# Nanobody variants against a Clostridiaceae DUF4258 protein

The target was a DUF4258 domain-containing protein from Clostridiaceae.

Target sequence: MIEQLAEKMIRKKINEGDFDVTEHAMARMTERKIDFNKVLDCIIKGKTVEFQTDRRINDIKVLFQEATDKKPEIYTVVAALDTPLIITVCRTKEEVWECIDNVLQRRERYKR

Starting nanobody, numbered sequentially along the chain: AVQLQASGGGFVQPGGSLRLSCAASGFLIRFYGMGWFRQAPGKEREFVSAINKTGRSTYYADSVKGRFTISRDNSKNTVYLQMNSLRAEDTATYYCAASPFSSATSESQAWYWGQGTQVTVSS

This is the structural model for those sequences.
């Protein structure tokens, strides 16, 4: 699937340092006191929980939850560009996300 | 603890050379754009040079272009600034910085800062 290829490409390039970060994502990390190393671990070691795909413009975004044995507290959104782009980082909100078998699932009322 | 340790400054005659080093601990520089800034007494800190995460793109202020060379060695977790043909106007404290952005050309984008190393060029 094109989504799994994008996921694999993102993880490889992030681990190699071949990526970029938006000003928005940096502001979110500062505002929410999220360490950049935690964001990197989220992508490299975390689980993929969602793809946001618009095939009309070949736009694939991948959401990665943090690697944890407990309820994930953050997830990171990465655009699958030739140079992957970290778009934002979010703290999980229980009103938006539920956790099933240590994997975040978007609650039905917030699905798009 | 995250630390950037800049070293290699000193006194040098005009036309001389110095090599600055900036060793990082507590994080891996391969995930960061790296840069050098300088501040002379009574002046604002100004951009000198930057190198992207992969090392494929380098950036220089016009005043140092052709004389200074930035490089990185990710295996030693260190970034360097080779300064040749030094001039009196290069006299400043030189600071290294790390940014999550690949093109760390703006002071406001820096996440971590070194303590600086003094470069003095005197005739």
């Amino acid at each position: 699937m094109i989504e799994q290829l994008a996921e694999k490409m993102i993880r490889k390039k992030i681990n190699e340092g071949d990526f970029d970060v938006t000003e928005h994502a940096m502001a979110r990390m500062t505002e929410r006191k999220i360490d950049f190393n935690k964001v990197l671990d989220c992508i490299i070691k975390g689980k993929t929980v969602e793809f946001q795909t618009d095939r009309r413009i070949n736009d694939i975004k991948v959401l990665f939850q943090e690697a944890t044995d407990k309820k994930p507290e953050i997830y990171t959104v990465v655009a699958a560009l030739d140079t992957p782009l970290i778009i934002t980082v979010c703290r999980t909100k229980e009103e938006v996300w539920e956790c099933i078998d240590n994997v975040l699932q978007r609650r039905e009322r917030y699905k798009r | 603890a995250v630390q950037l340790q800049a070293s290699g400054g000193g006194f040098v005659q005009p036309g001389g050379s110095l090599r600055l080093s900036c060793a990082a601990s507590g994080f891996l520089i391969r995930f960061y754009g790296m840069g050098w800034f300088r501040q002379a007494p009574g002046k604002e800190r100004e951009f000198v040079s930057a190198i992207n995460k992969t090392g494929r793109s380098t950036y220089y202020a016009d005043s140092v272009k052709g004389r200074f060379t930035i490089s990185r060695d990710n295996s030693k977790n260190t970034v360097y600034l080779q300064m040749n043909s030094l001039r009196a106007e290069d006299t400043a404290t030189y600071y290294c910085a790390a940014s999550p952005f690949s093109s760390a050309t703006s002071e406001s984008q820096a996440w971590y800062w070194g303590q600086g190393t003094q470069v003095t060029v005197s005739s």

All structures and outcomes were computed from predicted models of the interface, and none was measured.

1. Under Q109A, predicted affinity for the target held steady. Q109 in CDR3 had only grazed target E23 and M26, and alanine still brushed the methionine, so there was apparently little to lose. Binder R56 also gained a salt bridge to target D18. The starting design remained the reference, the best design so far and the basis for the next.

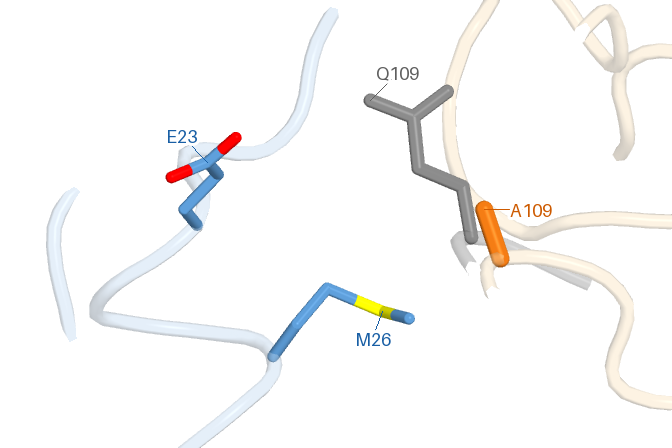
Q109A is shown beside target E23 and M26, with the old side chain gray, the new one orange and target residues blue. Throughout, dashed lines are the polar contacts of just the one model drawn; a bond that most other predictions lack is treated as absent in the text.

2. The F101R design was predicted to bind far more strongly. F101 in CDR3 had rested against target V21, T22, E23 and M26. Arginine still packed against target V21 and M26, hydrogen-bonded to the V21 backbone and formed salt bridges with D20 and E23. Both its charge and the exchange of a rigid ring for a flexible chain may have suited this partly acidic, partly nonpolar patch. Elsewhere, binder R56 paired with target D18, and binder K53 lost contact with target G17. This design became the reference.

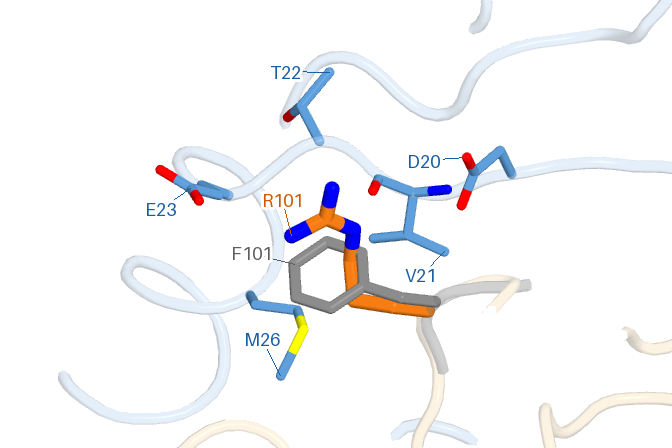
F101R is shown with target D20, V21, T22, E23 and M26.

3. For modelled binding, R56N was inconsequential. The salt bridge from this CDR2 position to target D18 disappeared, and asparagine found no lasting partner, suggesting that the charge pair contributed little. The mutation was not retained.

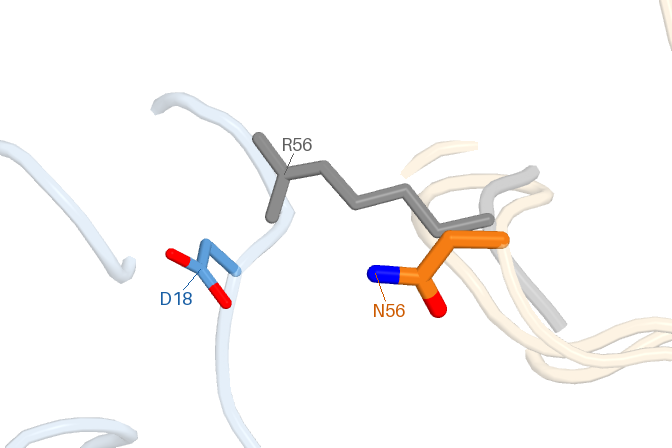
R56N is shown with target D18.

4. The R101L/S102N design looked like a better binder than the reference in the predictions. In CDR3, leucine gave up arginine's polar bonds but packed against target V21, E23 and M26. Like serine, N102 hydrogen-bonded to target D20 and the target F19 backbone, and it traded a bond from its own backbone to D20 for packing against that residue. A snugger fit may have helped, although this comparison could not separate the mutations. Both were carried into the new reference.

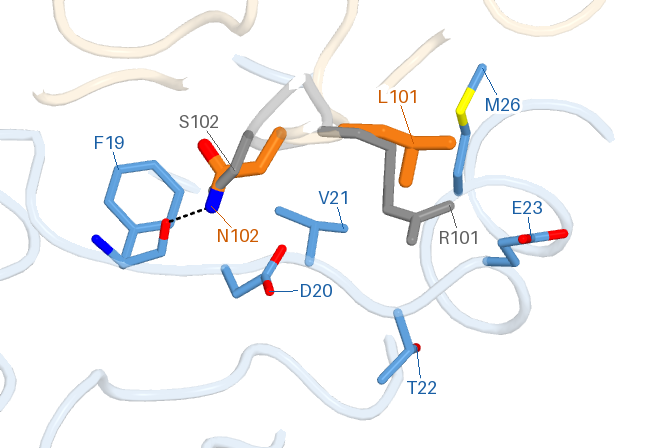
R101L/S102N is shown with target F19, D20, V21, T22, E23 and M26.

5. Under Y32W/P100L, predicted affinity fell sharply. Y32 in CDR1 had leaned on target F36, and P100 in CDR3 on target M26 and F36. The design could not be placed reliably on the target, leaving its new contacts unknown. Larger side chains may have crowded this nonpolar patch, or losing proline may have altered the loop. The reference was unchanged.

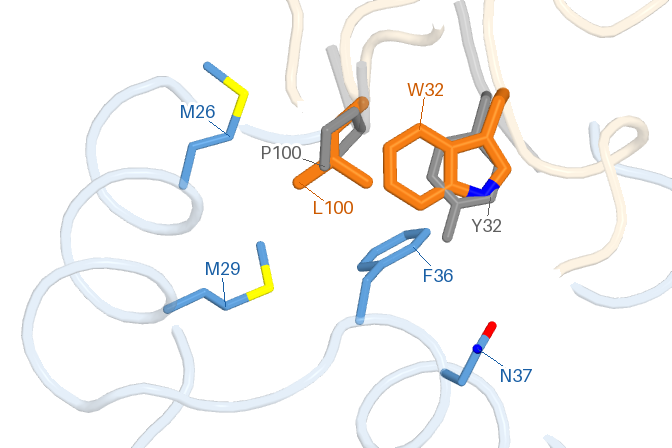
Y32W/P100L is shown with target M26, M29, F36 and N37.

6. The P100F/L101Y design was predicted to bind far less strongly. Aromatic rings replaced the CDR3 residues that had together covered target V21, E23, M26 and F36, and no dependable binding arrangement emerged. Excess bulk or loss of proline's rigidity was again plausible, but neither mutation could be blamed individually. Both were dropped.

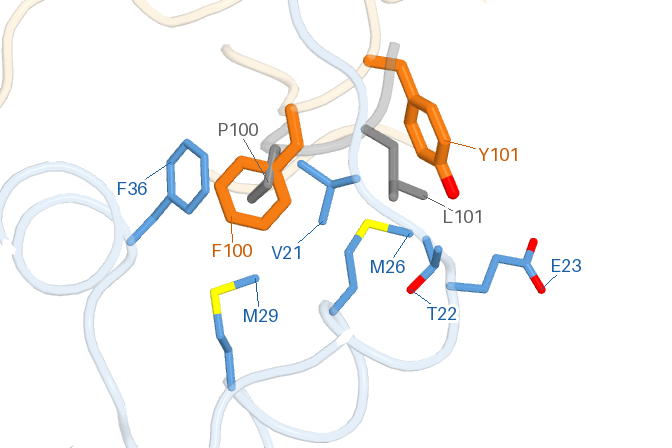
P100F/L101Y is shown with target V21, T22, E23, M26, M29 and F36.

7. For computed binding, F31Y/N102S was harmful. F31 in CDR1 had nestled against target N15, F19, L40 and I44, and tyrosine lost the I44 contact, perhaps because its hydroxyl suited the largely nonpolar site poorly. Serine kept a hydrogen bond to target D20 but lost the packing there and the bond to the target F19 backbone. Either mutation could have caused the decline, which came despite a new contact between binder R30 and target G17. The reference stood.

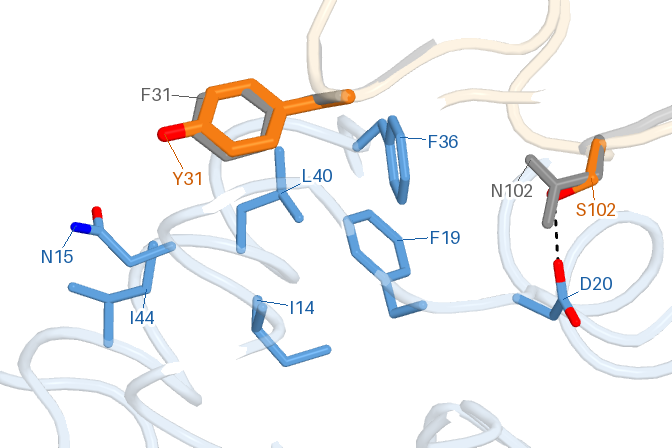
F31Y/N102S is shown with target I14, N15, F19, D20, F36, L40 and I44.

8. As modelled, the A110Y design looked like a better binder than the reference. Neither alanine nor tyrosine at this CDR3 position touched the target consistently, so the contacts did not explain the gain. An indirect effect on loop shape was possible. This design became the reference.

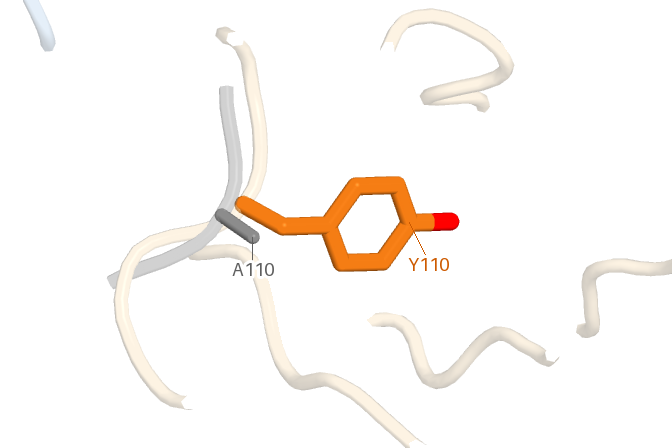
A110Y is shown with no target residue near enough to be drawn.

9. Under R56N, now applied to the updated reference, predicted affinity held steady. The salt bridge to target D18 was again lost without evident cost, while binder N102 bonded to target D20 through its backbone instead of its side chain. Charge pairs often add little when water competes for both partners, which may have applied here. R56 was kept.

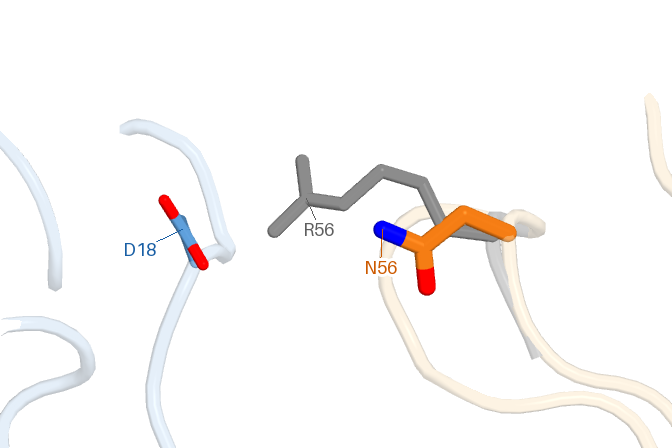
R56N is shown beside target D18.

10. The R56K/S99F design was expected to bind far less strongly. R56 had paired with target D18, and S99 in CDR3 had only skimmed target M26, but the new design had no trustworthy placement from which to read contacts. Because lysine preserved the charge and position 56 had tolerated asparagine, the bulky ring at 99 was the likelier cause, though it was not tested alone. Neither mutation was retained.

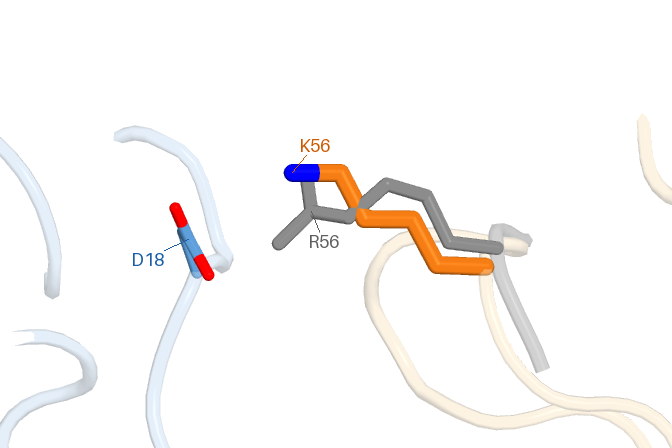
R56K is shown near target D18, with the variant laid onto the earlier design's pose.

11. For predicted binding, T54Q/N102H was harmful. In CDR2, glutamine extended threonine's contact with target D18 to target G17. H102 kept the hydrogen bond to the target F19 backbone and packed against target F19 and D20, but bonded to D20 through its backbone in place of asparagine's side chain. Broader contact thus brought no benefit, and the cause of the decline was unclear. The reference was unchanged.

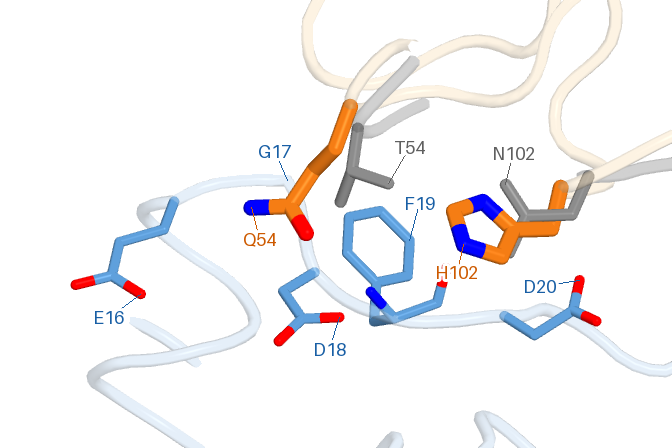
T54Q/N102H is shown with target E16, G17, D18, F19 and D20.

12. The L101R design looked like neither a better nor a worse binder than the reference in the predictions. Arginine kept leucine's packing and added contact with target T22, a hydrogen bond to the target V21 backbone and a salt bridge to target E23. Binder K53 gained bonds to target F19 and D20, and binder R30 reached target E16, while binder N102 lost its hydrogen bond to target D20. The tie suggested that position 101 did not need a charge and that S102N may have driven the gain in design 4. Leucine stayed.

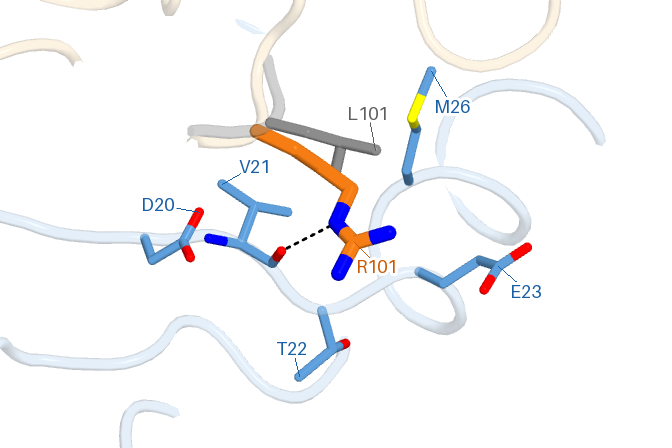
L101R is shown with target D20, V21, T22, E23 and M26.

13. Under E107P, computed affinity held steady. This CDR3 position made no persistent target contact before or after, although binder W111 gained packing against target F36. The loop apparently tolerated both the lost charge and a stiffer backbone. The mutation was not carried forward.

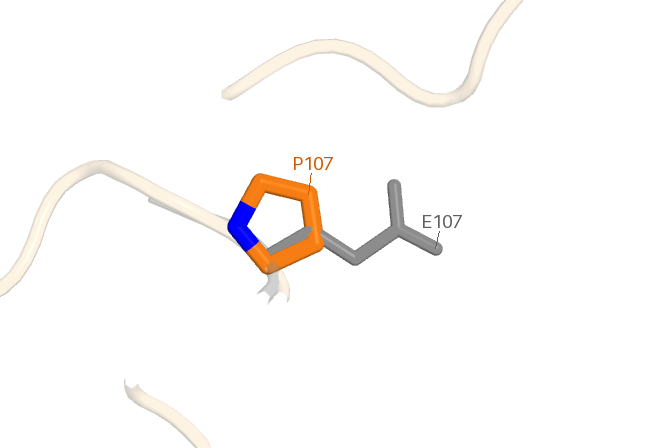
E107P is shown with no target residue within drawing distance.

14. The R30I design was predicted to bind less strongly. R30 in CDR1 had hydrogen-bonded to the backbone of target N15. Isoleucine, whose side chain cannot form such a bond, lay against target E16 instead, and neighboring binder F31 lost contact with target I44. Arginine may therefore have helped seat CDR1, and it was kept.

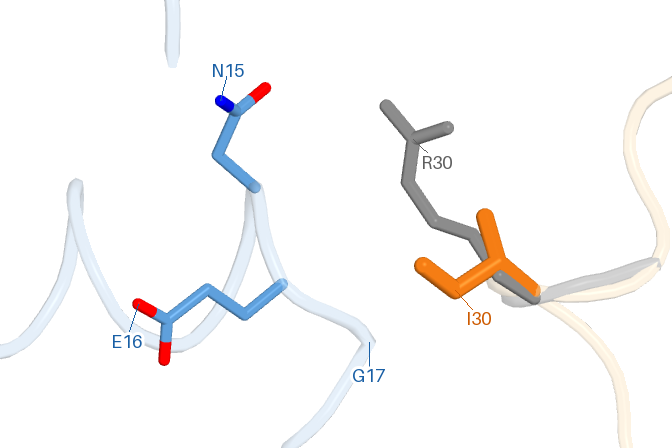
R30I is shown with target N15, E16 and G17.

15. For modelled binding, T54V was inconsequential. Valine, similar in shape to threonine, also packed against target D18, suggesting that the hydroxyl was dispensable. Binder W111 gained contact with target F36, while binder F31 lost contact with target I44. The reference stood.

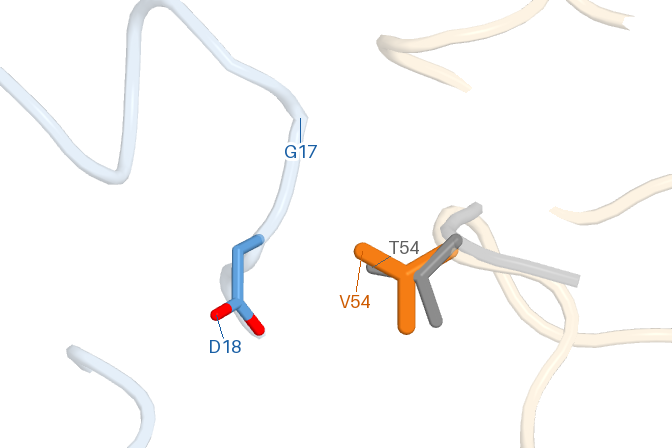
T54V is shown with target G17 and D18.

16. As modelled, the Y32A design looked like a far worse binder than the reference. Alanine could not replace the tyrosine ring's packing against target F36. Other CDR1 residues picked up contacts, with binder G26, F27 and R30 engaging target N37, F36 and N15, respectively. Meanwhile, binder L101 and N102 lost their respective packing against target E23 and D20. The ring therefore seemed to help position the whole interface, and Y32 was retained.

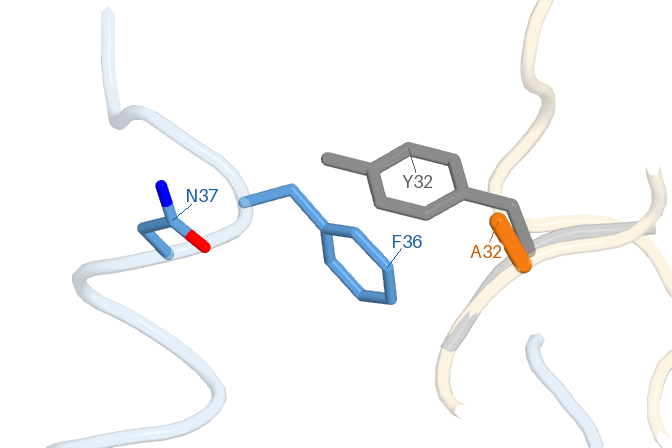
Y32A is shown with target F36 and N37.

The best design overall was design 8, which carried F101L/S102N/A110Y relative to the start. It was predicted to bind far better than the starting nanobody, and its interface was modelled with confidence.

Final sequence: AVQLQASGGGFVQPGGSLRLSCAASGFLIRFYGMGWFRQAPGKEREFVSAINKTGRSTYYADSVKGRFTISRDNSKNTVYLQMNSLRAEDTATYYCAASPLNSATSESQYWYWGQGTQVTVSS

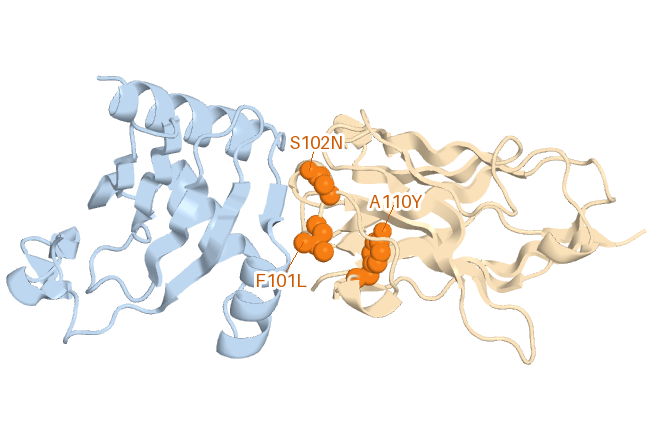
The whole final complex is shown with the target pale blue, the binder pale orange and side chains that differ from the start as orange spheres.

Overall, the predictions favored an interface carried by CDR1 and CDR3. In CDR1, they favored a hydrogen-bond donor at 30 for the target N15 backbone and an aromatic ring at 32 against target F36, with phenylalanine at 31 covering target F19, L40 and I44. In CDR3, they preferred leucine or arginine at 101 against target V21, E23 and M26, and probably asparagine at 102 for bonding to target F19 and D20. Tyrosine was favored at 110 despite lacking stable contact. Binder P100 and W111 covered the nonpolar patch around target M26, though P100 was never mutated alone and W111 not at all.

Binder positions 54, 56, 107 and 109 tolerated the single mutations tried, and extra salt bridges did not reliably improve predicted binding. The predictions disfavored removing the ring at 32 or the donor at 30, and they strongly disfavored every paired mutation that put a bulkier residue at 99 or 100.